# Fitting antibody loops to Psb28

The Photosystem II reaction center protein Psb28 from Synechococcus sp. poses a mixed chemical problem. At the site considered here, a helix, a strand and a loop set hydrophobic side chains among charges of both signs. An antibody has to cover the oily parts without stripping water from polar groups that it cannot pair.

Target sequence: MSKAAIQFFRGVNEPVVPDIRLTRSRDGRTGQATFRFEQPAAIAPETMGDITGMWMVDEEGEMVTREVNGKFVNGTASALEAVYSWKSEQDFERFMRFAQRYADANGLGYSQSQDSDQTEGADNQQA

Starting antibody Fv: VH: QVQLVQSGAEVKKPGSSVKVSCKASGGDFLLYNISWVRQAPGQGLEYLGYIKPALDTARYNQKFKGRVTITADKSTSTAYMELSSLRSEDTAVYYCARQGFALLDSYVFDYWGQGTMVTVSS VL: DVVMTQSPLSLPVTLGQPASISCRSSQSLVNRRGNNLLYWFQQRPGQSPRRLIYKASNRDSGVPDRFSGSGSGTDFTLKISRVEAEDVGVYYCMQALQDPFTFGQGTKLEIK

In silico complex, binder last:
């Protein structure tokens, strides 16, 4: 089962949950998501220099951004900020599927039940 | 400008079904879930469930399990709620409301449809 | 299910006077990020509900500053500092921490 996760090191899930902010163009075709992680596990001094990107991993595979920057207070890294940009409606739709799965997996915002085995019941599919 | 426009009022007989539509415009349909809430005459608000258009999955209030089906059509930005085996106590105004996905908790029920009166009478 | 209890259920108020509505939940509404997932709605006669307050204390755009929300955990309050004629309607609190989302019974505000 591929639980949606964010990784700064391939294969290592980041346990700290970010704040995410979305900005879209007026026509909705482009935009970006800004992720801010306060004191993430990836920020450890001995490994921080190895961060080359942020991977968003779920059951459909992965997306990556290389726009990852450390934020420092008094010379000590305190946060990571990552920006993922999409350039098409298809990329936005893919990102939204990840974002919904990630939020559900991590209990962000409104709760989702422990009743995942009851998520089917809508007659919304071609059969 | 976000707007949710619902289908018109319906009069139904007991035992039949009703399907109410909710067309969203002015926002990103895949960014939000569409929730359904009803209100019997003179009574309070009662949550029925929602659809996540981005994942094409729905969740239901257990009270209505088996009678409610919630679906979405991404190509028309429209959500649907179908209630089956209607009874007189299902007479109510049915509202759709948008609900930001879990990371958007500032956007819970920030816009509502105009409501659809469903009257169940013999 | 989380039970939401409002009081009073009926609130006659003189124009220009303050009003206060209490909402209590059967469990804490604080999520993992420290936000209280409590929302306030106004329903004017014959209209759809309108959100006034999100996350316990944040006023929506276009809502007059005479409306304020406060509280945390299990106890929440909606206040109207000076009631106006247009404030007549039913006020609902709602929790969005756990599925299914649940509403209080509603408080009917009337001008006496």
């Amino acid at each position: 089962m591929s639980k949606a996760a964010i990784q700064f090191f391939r294969g290592v899930n980041e346990p700290v949950v970010p704040d995410i902010r979305l900005t879209r163009s007026r026509d909705g075709r482009t935009g970006q998501a800004t992720f801010r992680f306060e004191q993430p596990a990836a920020i450890a001094p001995e490994t921080m220099g190895d961060i080359t990107g942020m991977w968003m991993v779920d059951e459909e595979g992965e997306m990556v951004t290389r726009e990852v920057n450390g934020k420092f207070v008094n010379g000590t890294a305190s946060a990571l900020e990552a920006v993922y940009s999409w350039k098409s409606e298809q990329d936005f739709e893919r990102f939204m599927r990840f974002a919904q799965r990630y939020a559900d997996a991590n209990g962000l915002g409104y709760s989702q039940s422990q009743d995942s085995d009851q998520t089917e019941g809508a007659d919304n599919q071609q059969a | 400008q976000v707007q949710l426009v619902q289908s018109g009022a319906e009069v139904k007989k007991p035992g039949s079904s009703v399907k109410v539509s909710c067309k969203a415009s002015g926002g990103d349909f895949l960014l939000y879930n569409i929730s359904w809430v009803r209100q019997a005459p003179g009574q309070g608000l009662e949550y029925l469930g929602y659809i996540k258009p981005a994942l094409d999955t729905a969740r239901y209030n257990q009270k209505f399990k088996g009678r409610v089906t919630i679906t979405a059509d991404k190509s028309t930005s429209t959500a649907y709620m179908e209630l089956s085996s209607l009874r007189s106590e299902d007479t109510a105004v049915y509202y759709c409301a948008r609900q930001g996905f879990a990371l958007l908790d500032s956007y819970v029920f920030d816009y509502w449809g105009q409501g659809t009166m469903v009257t169940v009478s013999s | 299910d989380v039970v939401m209890t409002q009081s009073p259920l009926s609130l006659p108020v003189t124009l220009g006077q303050p009003a206060s509505i209490s909402c209590r939940s059967s469990q804490s509404l604080v999520n993992r990020r420290g936000n209280n997932l409590l929302y306030w709605f106004q329903q004017r006669p014959g209209q759809s509900p309108r959100r006034l307050i999100y996350k316990a204390s944040n006023r929506d755009s276009g809502v007059p500053d005479r409306f304020s929300g406060s509280g945390s955990g299990t106890d929440f309050t909606l206040k109207i500092s000076r009631v106006e004629a247009e404030d007549v309607g039913v006020y609902y609190c709602m929790q969005a921490l756990q599925d299914p989302f649940t509403f209080g019974q509603g408080t009917k505000l009337e001008i006496k």

All structures and outcomes below came from a predictive model, and none was measured. HC and LC mark the antibody's heavy and light chains, and numbering runs sequentially along each chain.

In the starting design, HC F101 and HC L103 lay against the target's helix, with the latter also reaching target I20 on the strand. Salt bridges joined HC D28 to target R24, HC K52 to target D104, and LC R33 to target D19. Each candidate was built from and compared with the best so far, the working design.

## HC F101T/L103F

HC F101T/L103F was predicted to impair binding. The model could not place this candidate reliably, so its contacts could not be read. Small, polar threonine may have been a poor substitute for the ring that had covered target M96, A99, Q100 and A103, but the two changes were not separated.

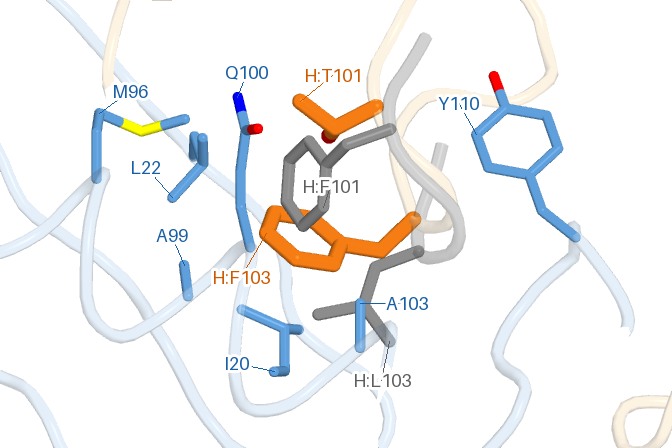
HC F101T/L103F near target I20, M96 and A103, with old side chains gray, new ones orange and target residues blue. Only one of the repeated predictions is pictured each time, with dashes for its possible hydrogen bonds; some don't hold up in repeat predictions, and the text doesn't count them.

## HC A54V/L103F

With HC A54V/L103F, predicted affinity increased greatly, and this became the working design. HC A54 had only grazed the helix, whereas valine settled against target E93, M96 and R97. HC F103 kept the leucine's contacts with target I20 and L108 and reached Y102. Both larger side chains plausibly buried more nonpolar surface, though neither can take the credit alone.

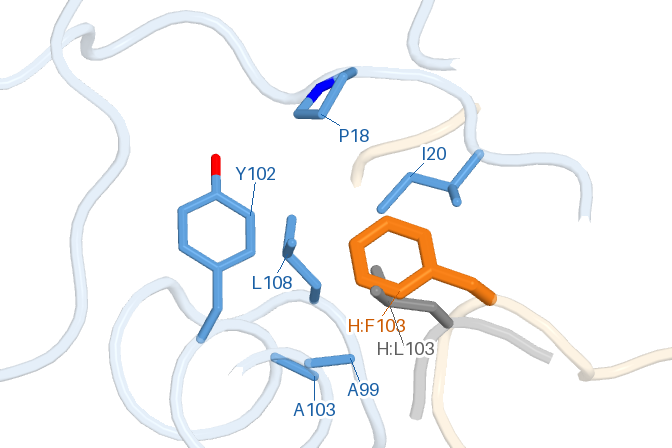
HC L103F among target I20, Y102, A103 and L108.

## LC N31D/D99L

LC N31D/D99L ranked higher and was carried forward. LC L99 retained a backbone hydrogen bond to target S111, added one to S113, and rested against Y110. Leucine probably suited that aromatic neighbor better than a charged aspartate did. LC position 31 made no lasting contact before or after, although an indirect contribution remained possible.

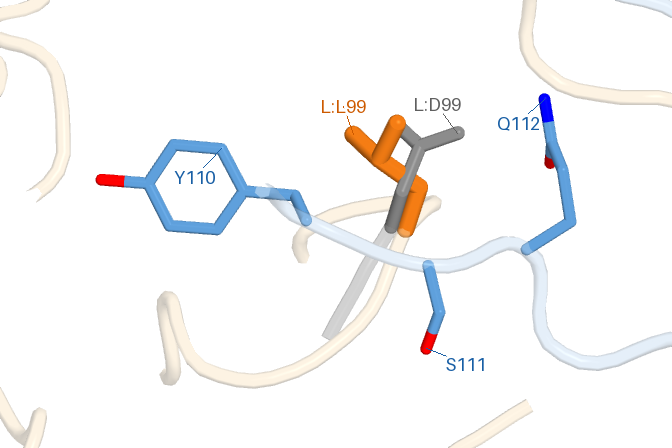
LC D99L beside target Y110, S111 and Q112.

## HC T57I/R59L

HC T57I/R59L left predicted affinity essentially unchanged and was not kept. The isoleucine found a contact with target Q118, while replacing the arginine gave up Q112 for a faint touch on T119. The antibody also shifted, losing a salt bridge between HC K74 and target E93. Gains and losses may have cancelled.

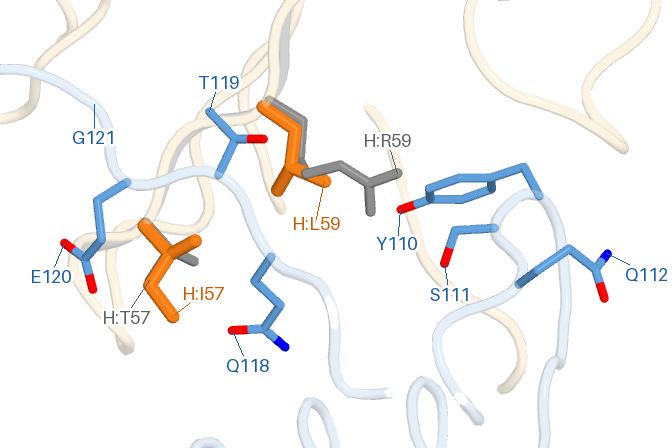
HC T57I/R59L near target Q112, Q118 and T119.

## HC F101G/A102P

Predicted affinity decreased with HC F101G/A102P. The proline kept the alanine's contact with target L108 and added G109. Glycine, however, lost the ring's whole footprint on the helix and only brushed target Y110, which suggested that the vacated space was costly.

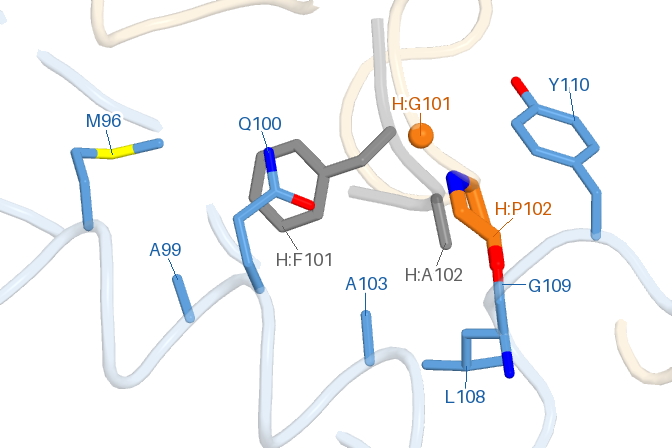
HC F101G/A102P with target M96, Q100, L108 and G109.

## HC D105F

The HC D105F candidate ranked lower. The aspartate had no regular partner on the target, and the new ring reached L108. But the binding pose moved, separating HC F101 from target A103 and LC L99 from target Y110. The extra hydrophobic contact apparently did not repay that disturbance.

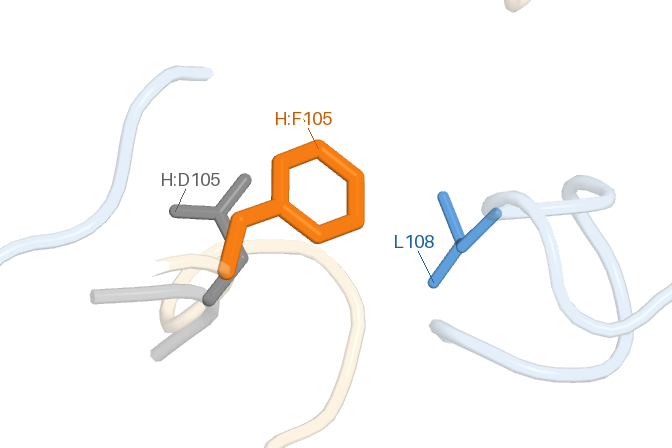
HC D105F beside target L108.

## HC R59N/F103Y

HC R59N/F103Y ranked about level with the working design, which stayed in place. The tyrosine formed a hydrogen bond to the backbone of target P18 and still met I20 and L108, but lost contacts that the phenylalanine by then made with V17, Y102 and A103. HC N59 scarcely reached target Q112. In the shifted pose, a polar bond seemed to have been traded for nonpolar packing.

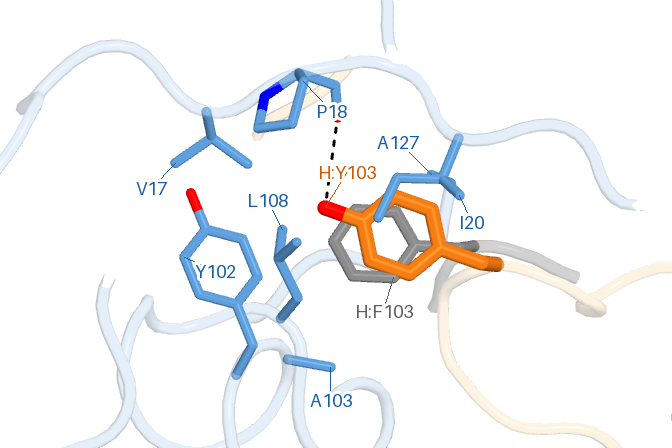
HC F103Y among target V17, P18, I20 and Y102.

## HC F101I

On its own, HC F101I was predicted to impair binding. Where the ring had spanned target M96, A99, Q100 and A103, isoleucine held only Q100. Hydrophobicity alone appeared insufficient, probably because a shorter, branched side chain could not cover the same stretch of helix.

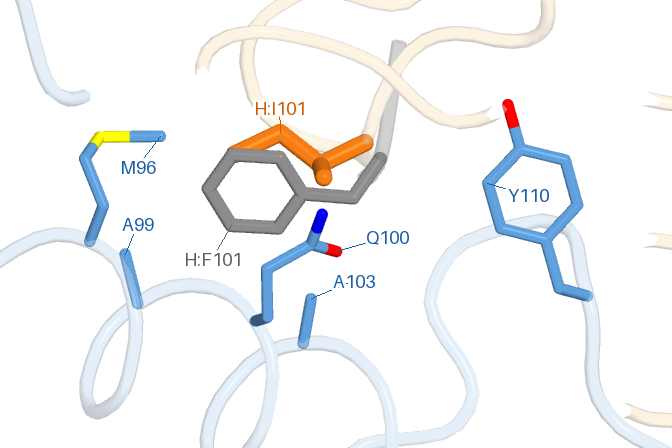
HC F101I facing target M96, A99, Q100 and A103.

## HC F101S

HC F101S decreased predicted affinity. Serine replaced the ring's packing with glancing contacts to target Q100, A103 and Y110. Every candidate with threonine, glycine, isoleucine or serine here had ranked lower, pointing to a need for a broad aromatic surface.

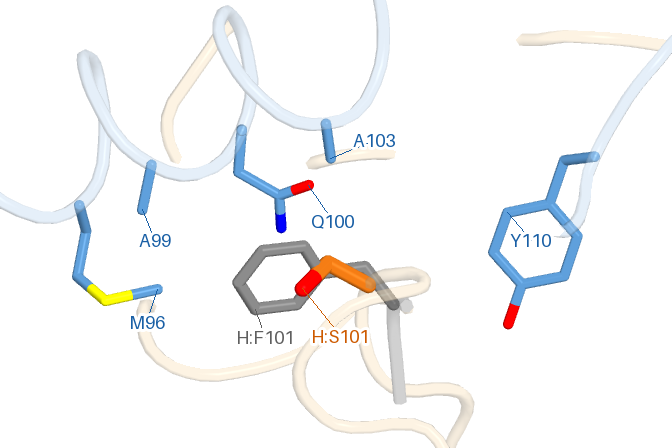
HC F101S with target M96, Q100, A103 and Y110.

## HC D28E/K52Q

HC D28E/K52Q ranked slightly lower. The salt bridges to target R24 and D104 both disappeared as the antibody moved, along with the hydrogen bond from HC N33 to target Q100. Glutamine lacks lysine's charge, and glutamate, though still acidic, may have been too long for the original geometry. The modest penalty could have come from either change.

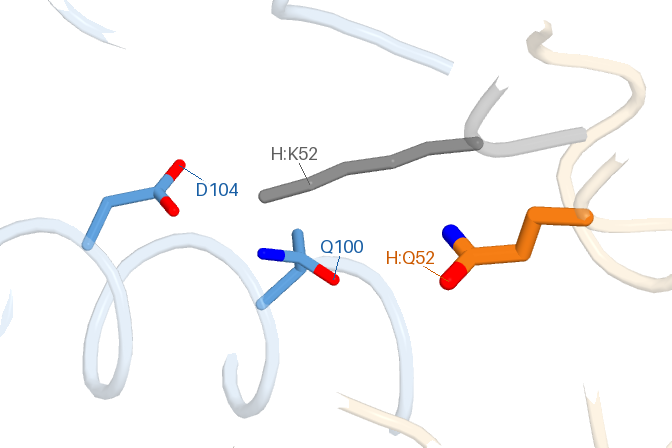
HC K52Q near target Q100 and D104.

## HC A102P

HC A102P was predicted to improve binding slightly and joined the working design. Its contact moved from target L108 to A103, and in the adjusted pose HC F101 left target Q100 and reached I20 and L22 on the strand. Proline restricts the backbone and may have steadied the loop between the two phenylalanines. This result also implicated the glycine in the earlier decline with HC F101G/A102P.

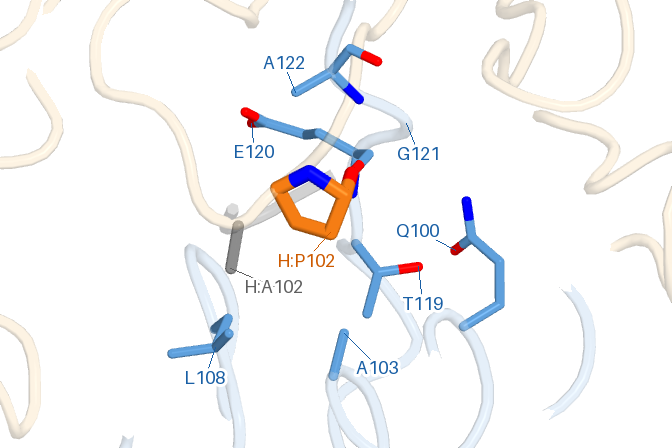
HC A102P near target Q100, A103 and L108.

## HC K52Q/D110Q

For HC K52Q/D110Q, predicted affinity decreased. HC Q52 formed a hydrogen bond to target Q100, but the salt bridge to D104 was gone, and a shift pulled HC L30 and HC L31 away from target E93 and M96. HC position 110 had no stable target contact in either form. Both candidates lacking HC K52 ranked lower, suggesting that its charge mattered, though neither isolated it.

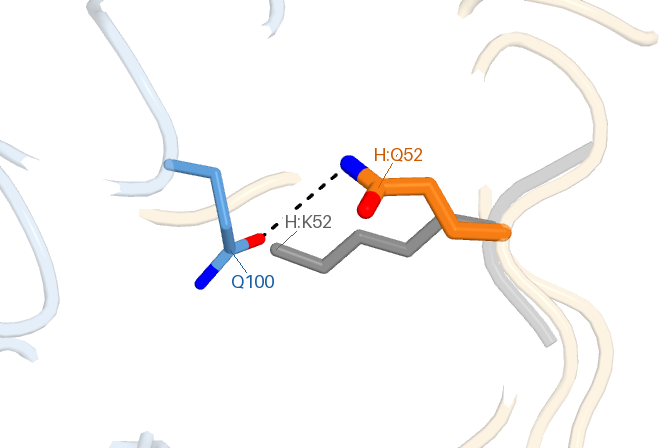
HC K52Q beside target Q100, with the old binder laid onto the new pose.

## HC Y50T

HC Y50T ranked lower than the working design. The tyrosine had touched target Y110 at the start, but by this stage had no persistent target contact, and threonine made none either. Direct contacts therefore did not explain the result. The ring may have supported neighboring residues, since the pose changed and HC V54 lost target R97 and Q100.

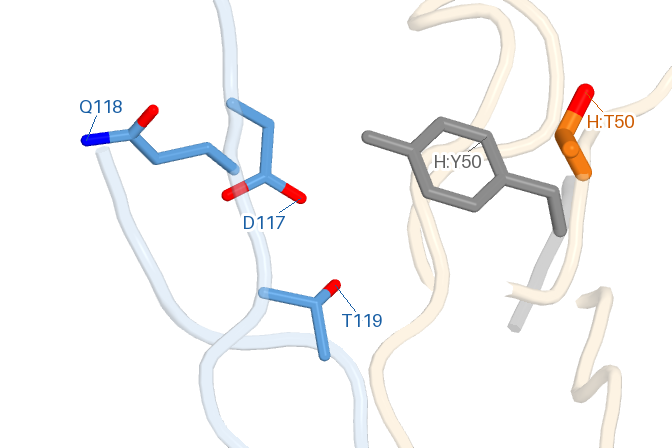
HC Y50T with target D117, Q118 and T119.

## HC R98E/F103V

HC R98E/F103V was predicted to impair binding severely. Valine kept target I20, A103 and L108 and gained a backbone hydrogen bond to I20, but no longer reached V17 or Y102. HC position 98 did not engage the target before or after, yet reversing a charge at the base of the loop could have altered its shape. The antibody shifted, and either change might have been responsible.

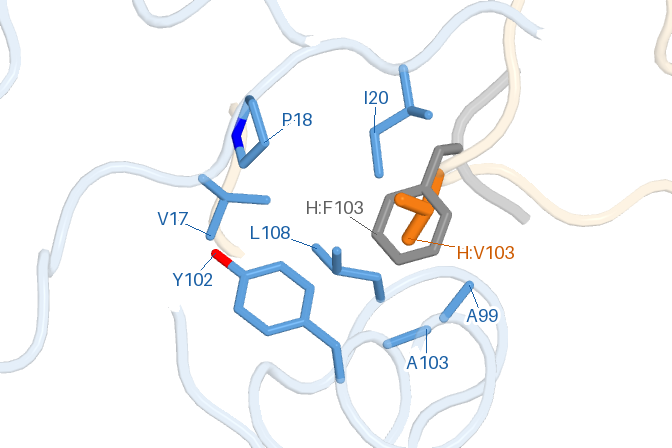
HC F103V among target V17, I20, Y102 and L108.

## The resulting design: HC A54V/A102P/L103F and LC N31D/D99L

The best design overall ranked far higher than the start, and its interface was predicted with moderate confidence.

Final sequence: VH: QVQLVQSGAEVKKPGSSVKVSCKASGGDFLLYNISWVRQAPGQGLEYLGYIKPVLDTARYNQKFKGRVTITADKSTSTAYMELSSLRSEDTAVYYCARQGFPFLDSYVFDYWGQGTMVTVSS VL: DVVMTQSPLSLPVTLGQPASISCRSSQSLVDRRGNNLLYWFQQRPGQSPRRLIYKASNRDSGVPDRFSGSGSGTDFTLKISRVEAEDVGVYYCMQALQLPFTFGQGTKLEIK

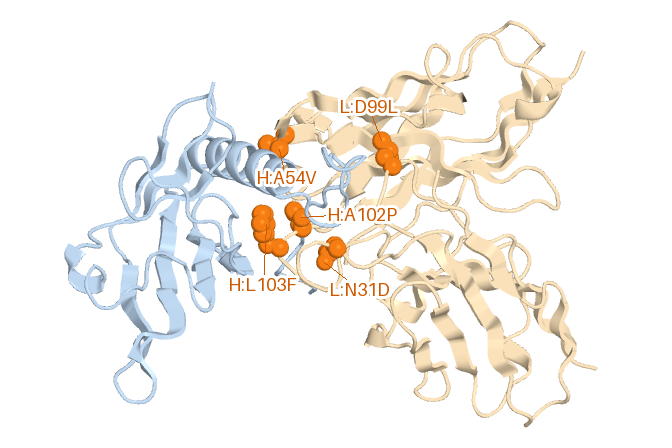
The whole final complex, with the target pale blue, the binder pale orange and side chains that differ from the start as orange spheres.

## What Psb28 asks of a binder

The predictions favored two aromatic rings bridging the target's helix and strand: HC F101 against I20, L22, M96 and A99, and HC F103 against V17, I20, Y102, A103 and L108. A proline between them helped a little. Nonpolar side chains extended the interface, with HC V54 on the helix and LC L99 on target Y110, although these two, like HC F103, arrived in paired changes.

Around that core, the favored designs kept complementary charges, pairing HC D28, HC K52, HC K74 and LC R33 with target R24, D104, E93 and D19, respectively. They also kept hydrogen bonds from HC N33 to target Q100 and from the LC backbone to target S111.

The predictions argued against shrinking HC F101 or HC Y50 and against placing a bulky ring at HC position 105. Less directly, they discouraged neutralizing HC K52, or shrinking HC F103 while reversing the charge of HC R98. New contacts with the target's C-terminal tail were no reliable sign of a higher ranking.